# Nanobody contacts on a SnoaL-like protein

This site on a SnoaL-like protein from Actinomycetospora poses a mixed chemical problem. Nonpolar side chains and glycines lie beside acidic residues and a lysine, so a binder has to cover greasy surface while accommodating nearby charges.

Target sequence: MRTPTETMTAYFEGWQRHDAESLRDVLADDVVFDGPMGHVEGVDDNVKSLHGLLSIVTDVTIRQVFADGPDVCTIYDLHTTETDAPMLTVNWAHVVEGRARTIRAIFDPRPLVG

Starting nanobody (VHH): QVQLQESGGGLVQPGGSLRLSCAASGFTFRNYGMSWVRQAPGEGREWVSGIQGDTDITDYADSVKGRFTIARDNVKNTLYLLMDSLKSDDTAVYYCAKEGPFIFSRRLGNIQSWGQGTQVTVSS

All structures and binding effects here are computed estimates that await experimental confirmation. Numbering is sequential along each chain and follows no antibody scheme. Target residues are marked as such, and all others belong to the binder. Each candidate is made from, and compared with, the best design so far, called the incumbent.

## CDR2 and the flanking hydrogen bonds

Introducing Gln52Leu in CDR2 is predicted to raise binding. Glutamine hydrogen-bonds to the backbone of target Lys48 and Ser49 and rests against target Gly52, whereas leucine keeps only the glycine contact. A nonpolar side chain may suit the flat patch that glycine leaves on a helix. Elsewhere, Arg106 gains a salt bridge to target Asp45, while Phe102 and Phe104 lose some packing. This candidate becomes the incumbent.

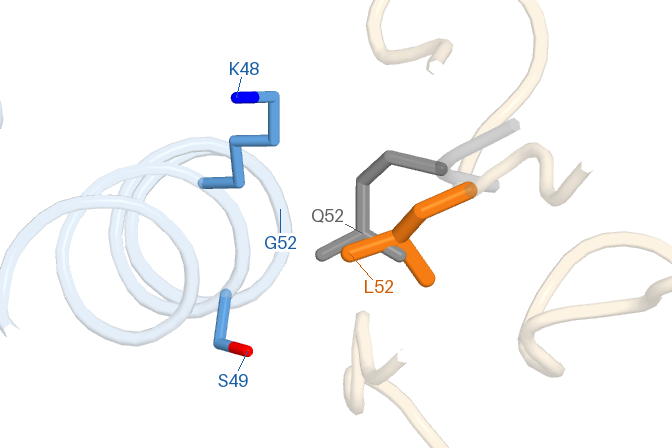
Gln52Leu beside target Lys48, Ser49 and Gly52, with the old side chain gray, the new one orange and target residues blue. Each close-up shows one of several predicted models, with close polar atoms joined by dashes; the text follows the consensus of the predictions, so the two can differ.

Pairing Asn31Phe in CDR1 with Asn110Arg in CDR3 makes predicted binding much weaker. In the incumbent, Asn31 hydrogen-bonds to target Glu82 and Asn110 to the backbone of target His39. The candidate cannot be placed reliably on the target, so its contacts are unknown.

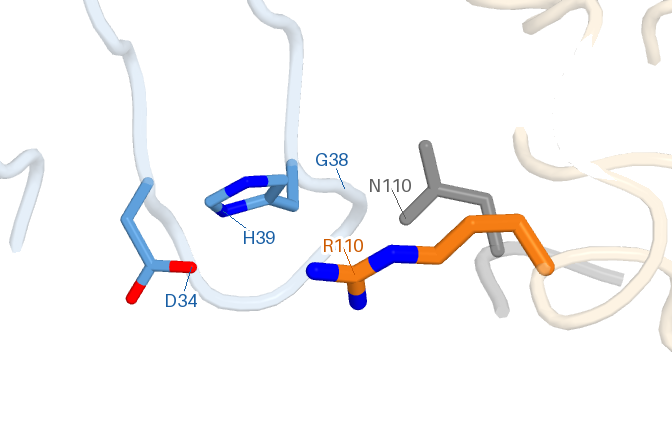
Asn110Arg near target Asp34, Gly38 and His39.

The modelled interface after Leu52Ala is plausibly far less stable. Leucine covers target Gly52, and no dependable binding arrangement emerges with alanine. Since glutamine also reaches that glycine, a lone methyl group is probably too short here.

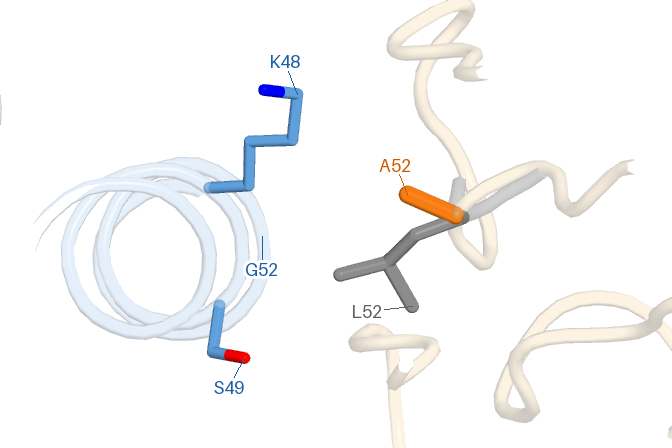
Leu52Ala laid onto the incumbent's pose, with target Lys48, Ser49 and Gly52.

Scoring Asn110Arg alone suggests much poorer predicted binding. Again the complex is uncertain, so this substitution is damaging even without the CDR1 change. Long, charged arginine may be unable to reproduce the small amide's hydrogen bond to the backbone of target His39.

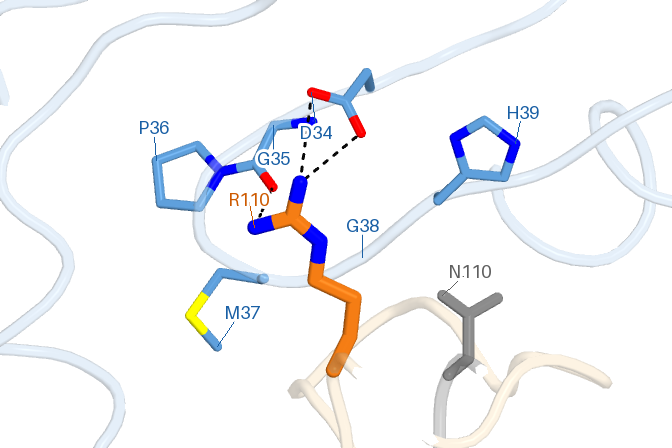
Asn110Arg alongside the target segment from Asp34 to His39.

## CDR3 along the target strand, and the CDR2 salt bridge

Introducing Glu99Leu and Arg107Asn, both in CDR3, is expected to raise binding greatly. Position 99 makes no steady target contact with either residue. Arg107 lies against target His39 and forms a salt bridge with target Glu41, while asparagine hydrogen-bonds to that glutamate and packs against it.

Leu52 also gains contact with target Ser49, and Arg106 adds packing and a backbone hydrogen bond with target Asp45, although Asn31 loses its bond to target Glu82. The loop may be seating better, but neither substitution can be credited separately. Both carry forward in the new incumbent.

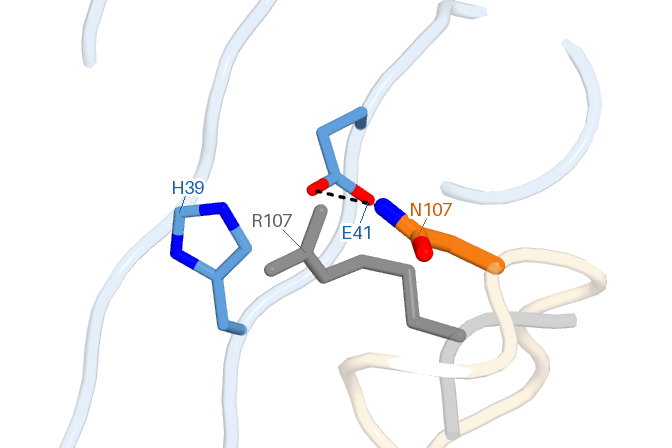
Arg107Asn with target His39 and Glu41.

Gly100Phe makes computed binding much weaker. Glycine only grazes target Met37, while the ring lies against both target Met37 and Gly38. However, Leu52 loses target Ser49 and Gly52, and Phe102 trades target Met37 for Gly52. The added bulk appears to displace established contacts.

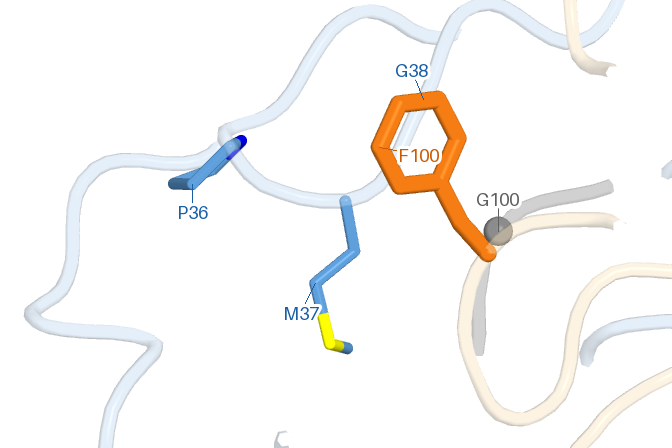
Gly100Phe beside target Pro36, Met37 and Gly38.

With Pro101Leu and Phe104Ser together, the modelled interface is plausibly far less stable. Pro101 normally touches target Met37 and Val113, and Phe104 lies against target Asp45 and Lys48. No trustworthy pose results, which could reflect the loss of proline's rigidity, of the aromatic surface, or of both.

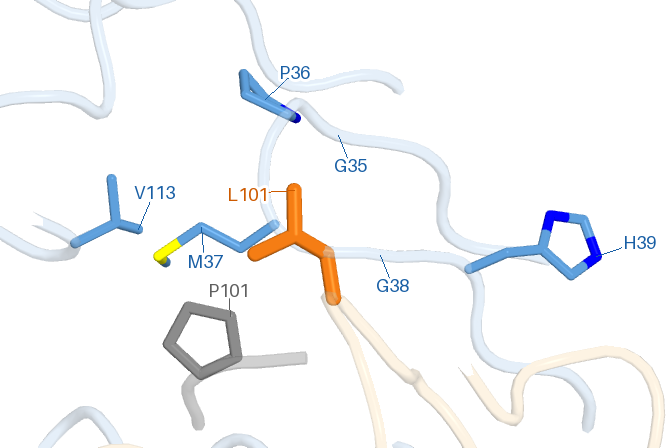
Pro101Leu laid onto the incumbent's pose, near target Met37, Gly38 and Val113.

Scoring Asp59Glu in CDR2 with Asn107Tyr in CDR3 suggests much poorer predicted binding. Glutamate retains the salt bridge to target Lys48 but loses aspartate's packing there. Tyrosine rests on target His39, giving up asparagine's hydrogen bond and packing with target Glu41. Leu52, Phe102 and Ile103 each shed a contact too, and the cost cannot be assigned to either substitution.

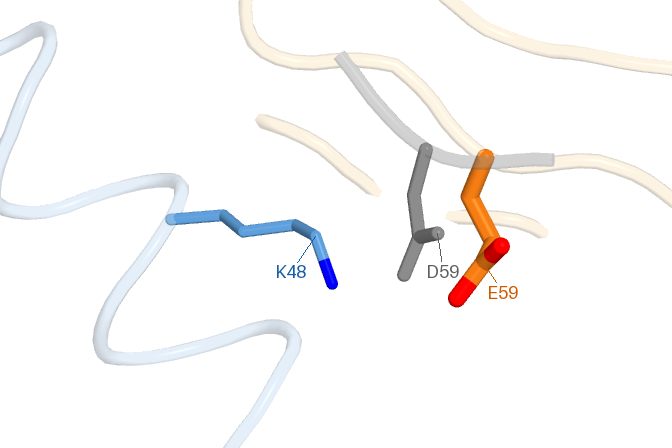
Asp59Glu with target Lys48.

Introducing Gly100Val and Pro101Met is predicted to lower binding sharply. Valine makes fuller contact with target Met37 than glycine does, and methionine keeps proline's contact there while exchanging target Val113 for Leu112. Next door, Phe102 loses target Met37 and Leu53, which suggests that the altered loop holds its ring less well.

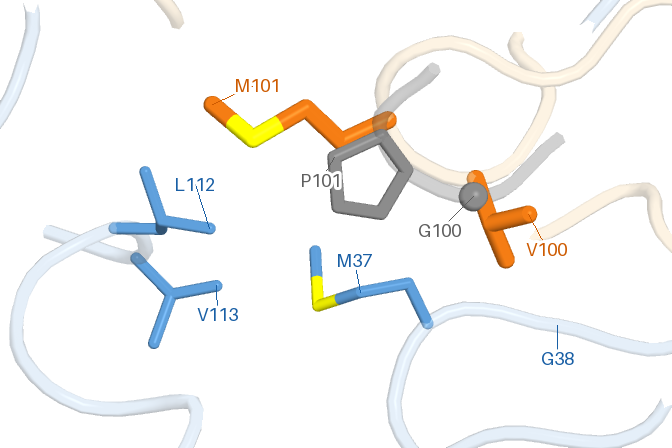
Gly100Val and Pro101Met among target Met37, Gly38, Leu112 and Val113.

## The middle of CDR3, between strand and helix

Ser105Thr makes predicted binding weaker. Serine brushes target His39, Glu41 and Asp45, while threonine brushes only the histidine and aspartate. Asn107 loses its packing on target Glu41 and Asn110 its hydrogen bond to it, so the extra methyl may disturb this polar cluster.

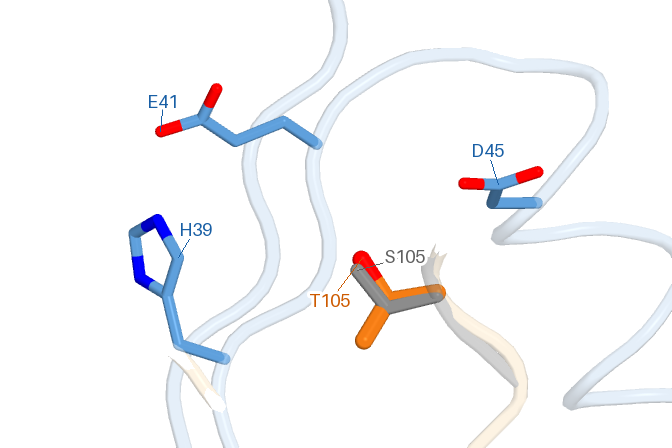
Ser105Thr near target His39, Glu41 and Asp45.

After Phe104Tyr, the computed interface is plausibly less stable. Both residues lie against target Asp45 and Lys48 and keep a backbone hydrogen bond to target Ser49. The contacts do not explain the difference.

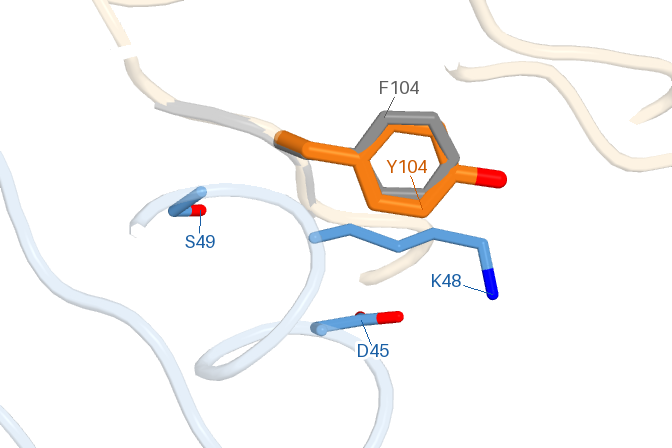
Phe104Tyr with target Asp45, Lys48 and Ser49.

Scoring Ile103Leu points to poorer predicted binding. Isoleucine spans target Met37, Gly38 and Val40, but leucine reaches only the valine. Phe102 also loses target Met37, and Asn107 its hydrogen bond to target Glu41. Because the two side chains are isomers, the position of the branch probably matters.

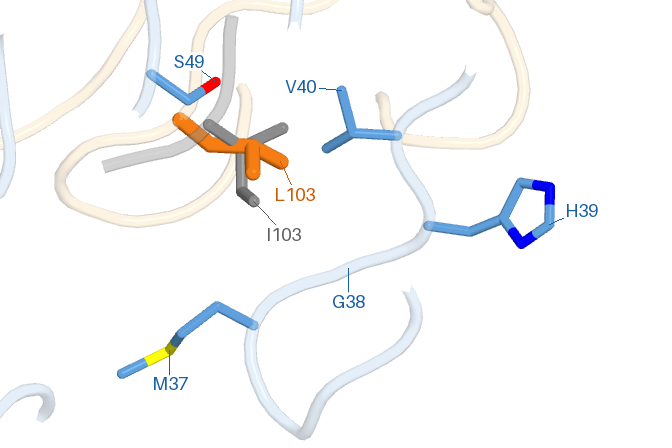
Ile103Leu beside target Met37, Gly38 and Val40.

Introducing Phe102Val with Asn110Lys is expected to lower binding greatly. The incumbent's Phe102 sits on the nonpolar patch of target Met37, Leu53 and Ile56, while Asn110 hydrogen-bonds to target His39 and Glu41. The candidate has no reliable placement. Valine may be too small for the patch, and lysine may share arginine's difficulty at 110, but the effects are not separated.

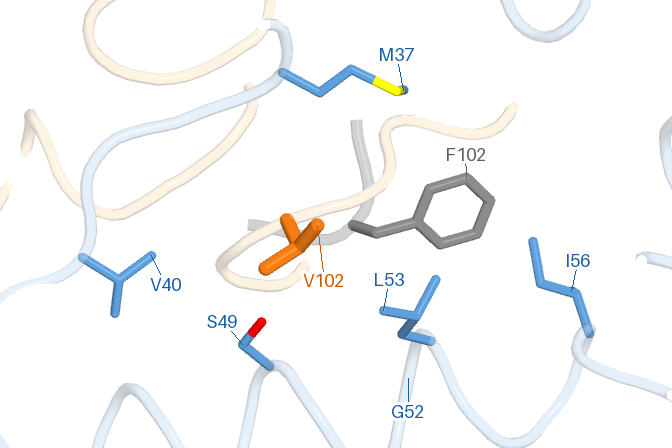
Phe102Val among target Met37, Leu53 and Ile56.

Phe104Trp makes modelled binding much weaker. Tryptophan keeps phenylalanine's contacts, adding a hydrogen bond to target Asp45 and packing against target Ser49. Meanwhile Arg106 stops packing on target Asp45, and Asn107 on target Glu41, though Arg106 also escapes the like charge of target Lys48. The larger ring may crowd its neighbors, but these shifts hardly explain so large a drop.

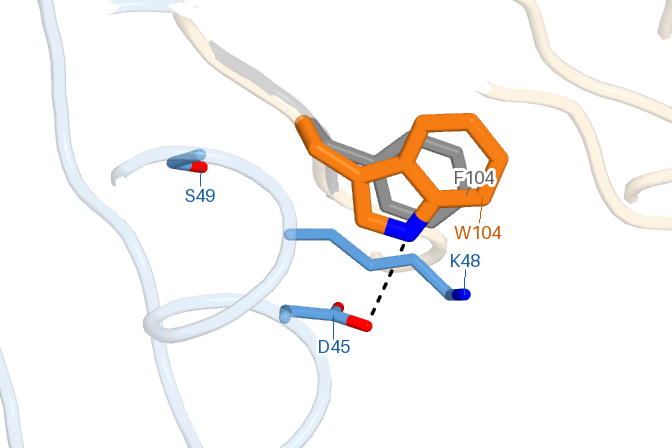
Phe104Trp with target Asp45, Lys48 and Ser49.

## Packing around target Met37 and the helix face

The predicted interface after Gly100Pro is plausibly less stable. Proline packs against target Met37, which glycine only skims, but Phe102 and Ile103 both lose that methionine, and Ile103 also loses target Gly38. As with phenylalanine here, a local contact seems to come at the neighbors' expense.

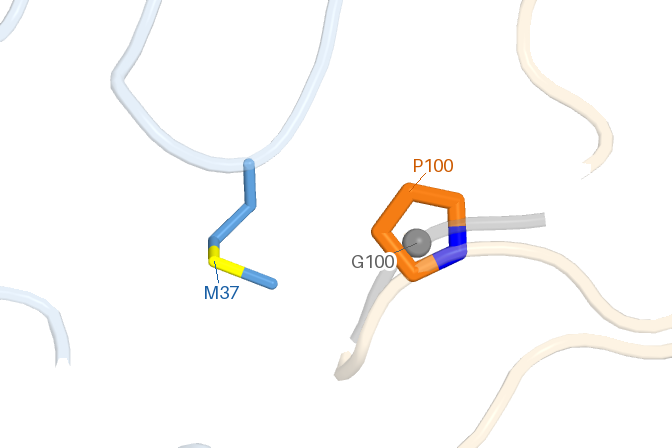
Gly100Pro beside target Met37.

Scoring Ile57Leu in CDR2 with Phe102Asn in CDR3 suggests far poorer predicted binding. Ile57 ordinarily rests on target Lys48 and His51, and Phe102 on the nonpolar patch. The candidate's position on the target is unresolved. A small polar amide is a likely mismatch for that patch, although Ile57Leu may contribute.

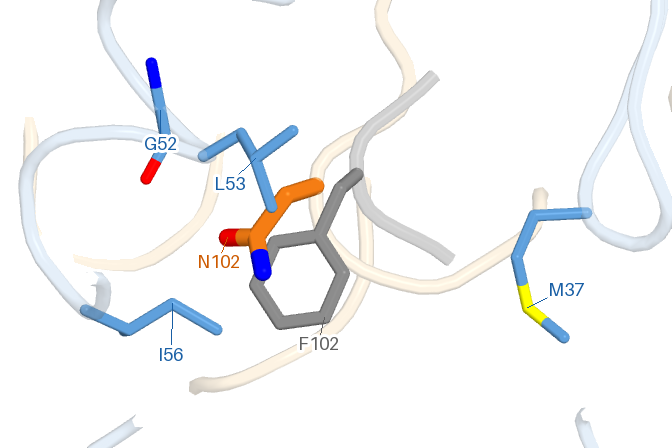
Phe102Asn with target Met37, Gly52, Leu53 and Ile56.

Introducing Ile103Tyr is predicted to lower binding steeply. Tyrosine retains isoleucine's partners, reaches target Phe33 and hydrogen-bonds to the backbone of target Gly38. Yet Phe102 loses target Met37, and Asn107 loses both its bond and its packing with target Glu41. Leucine causes similar losses, so isoleucine's shape may help keep both neighbors in place.

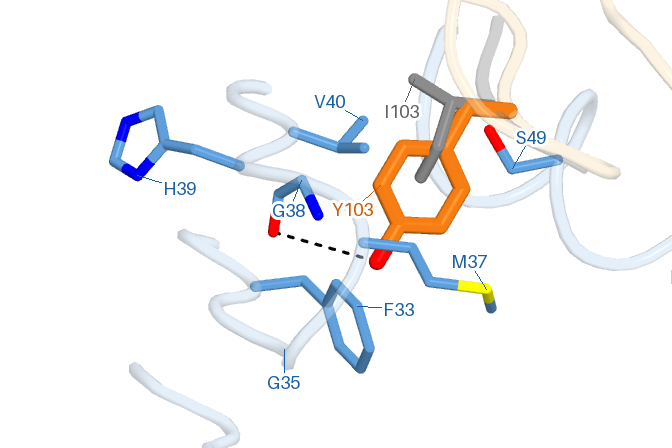
Ile103Tyr among target Phe33, Met37, Gly38 and Val40.

Phe104Asn makes computed binding much weaker. The ring that covers target Asp45 and Lys48 is gone, and no credible complex emerges. Taken with tyrosine and tryptophan, this suggests a preference for a nonpolar ring of phenylalanine's size.

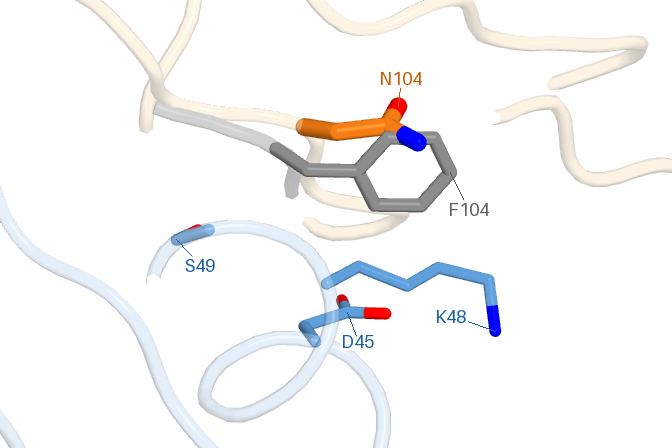
Phe104Asn laid onto the incumbent's pose, with target Asp45, Lys48 and Ser49.

After Ile57Leu and Ser105Asp, the modelled interface is plausibly far less stable. Leucine keeps target His51 but loses target Lys48. Where serine makes only glancing contacts, aspartate meets target Val40 and puts a negative charge near target Asp45. Phe102 also loses target Met37, and Asn110 its bond to target Glu41. Repulsion and lost packing may both contribute.

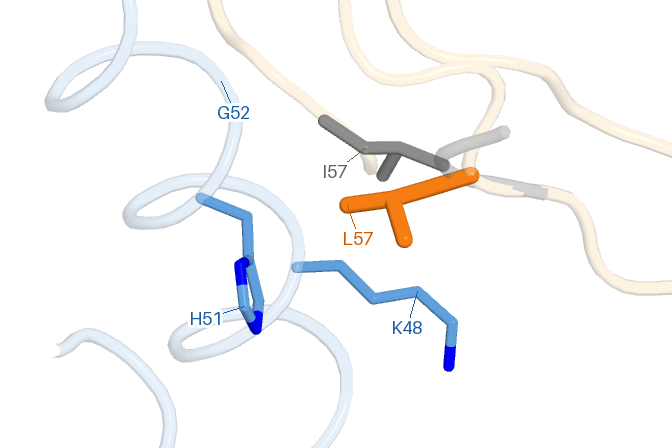
Ile57Leu beside target Lys48, His51 and Gly52.

## The whole interface

The best design carries Gln52Leu, Glu99Leu and Arg107Asn. It is predicted to bind far better than the starting nanobody, and its interface is modelled with confidence.

Final sequence: QVQLQESGGGLVQPGGSLRLSCAASGFTFRNYGMSWVRQAPGEGREWVSGILGDTDITDYADSVKGRFTIARDNVKNTLYLLMDSLKSDDTAVYYCAKLGPFIFSRNLGNIQSWGQGTQVTVSS

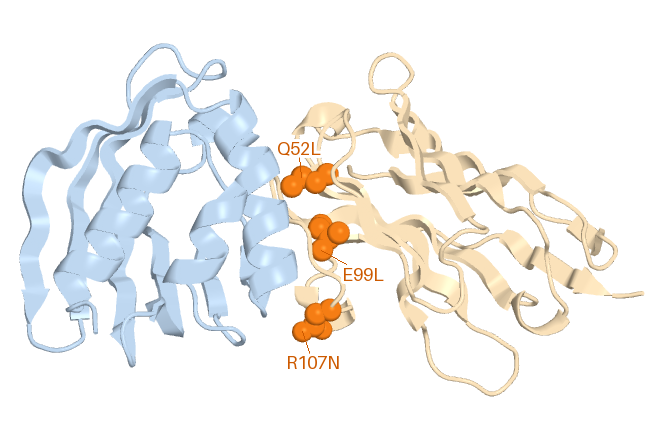
The final complex, with the target pale blue, the binder pale orange and side chains that differ from the start as orange spheres.

The predictions favor a closely fitted nonpolar core in CDR3. Pro101 meets target Met37 and Val113, and aromatic Phe102 covers target Met37, Leu53 and Ile56. Beta-branched Ile103 spans target Met37, Gly38 and Val40, while the plain ring of Phe104 lies on target Asp45 and Lys48.

Around this core, they favor small amides at 107 and 110 to hydrogen-bond with the target strand, with Asn107 accompanied by Leu99. Arg106 pairs with target Asp45. In CDR2, Leu52 and Ile57 supply aliphatic packing on the target helix, and Asp59 pairs with target Lys48.

The predictions argue against enlarging Gly100 or Ser105, trimming Leu52 to alanine, reshaping Ile103 or Phe104, and placing a long cation at 110. Shrinking Phe102 or putting an acid near target Asp45 also looks unfavorable, though both appear only in paired substitutions. On this surface, a side chain that adds contacts of its own often costs its neighbors theirs.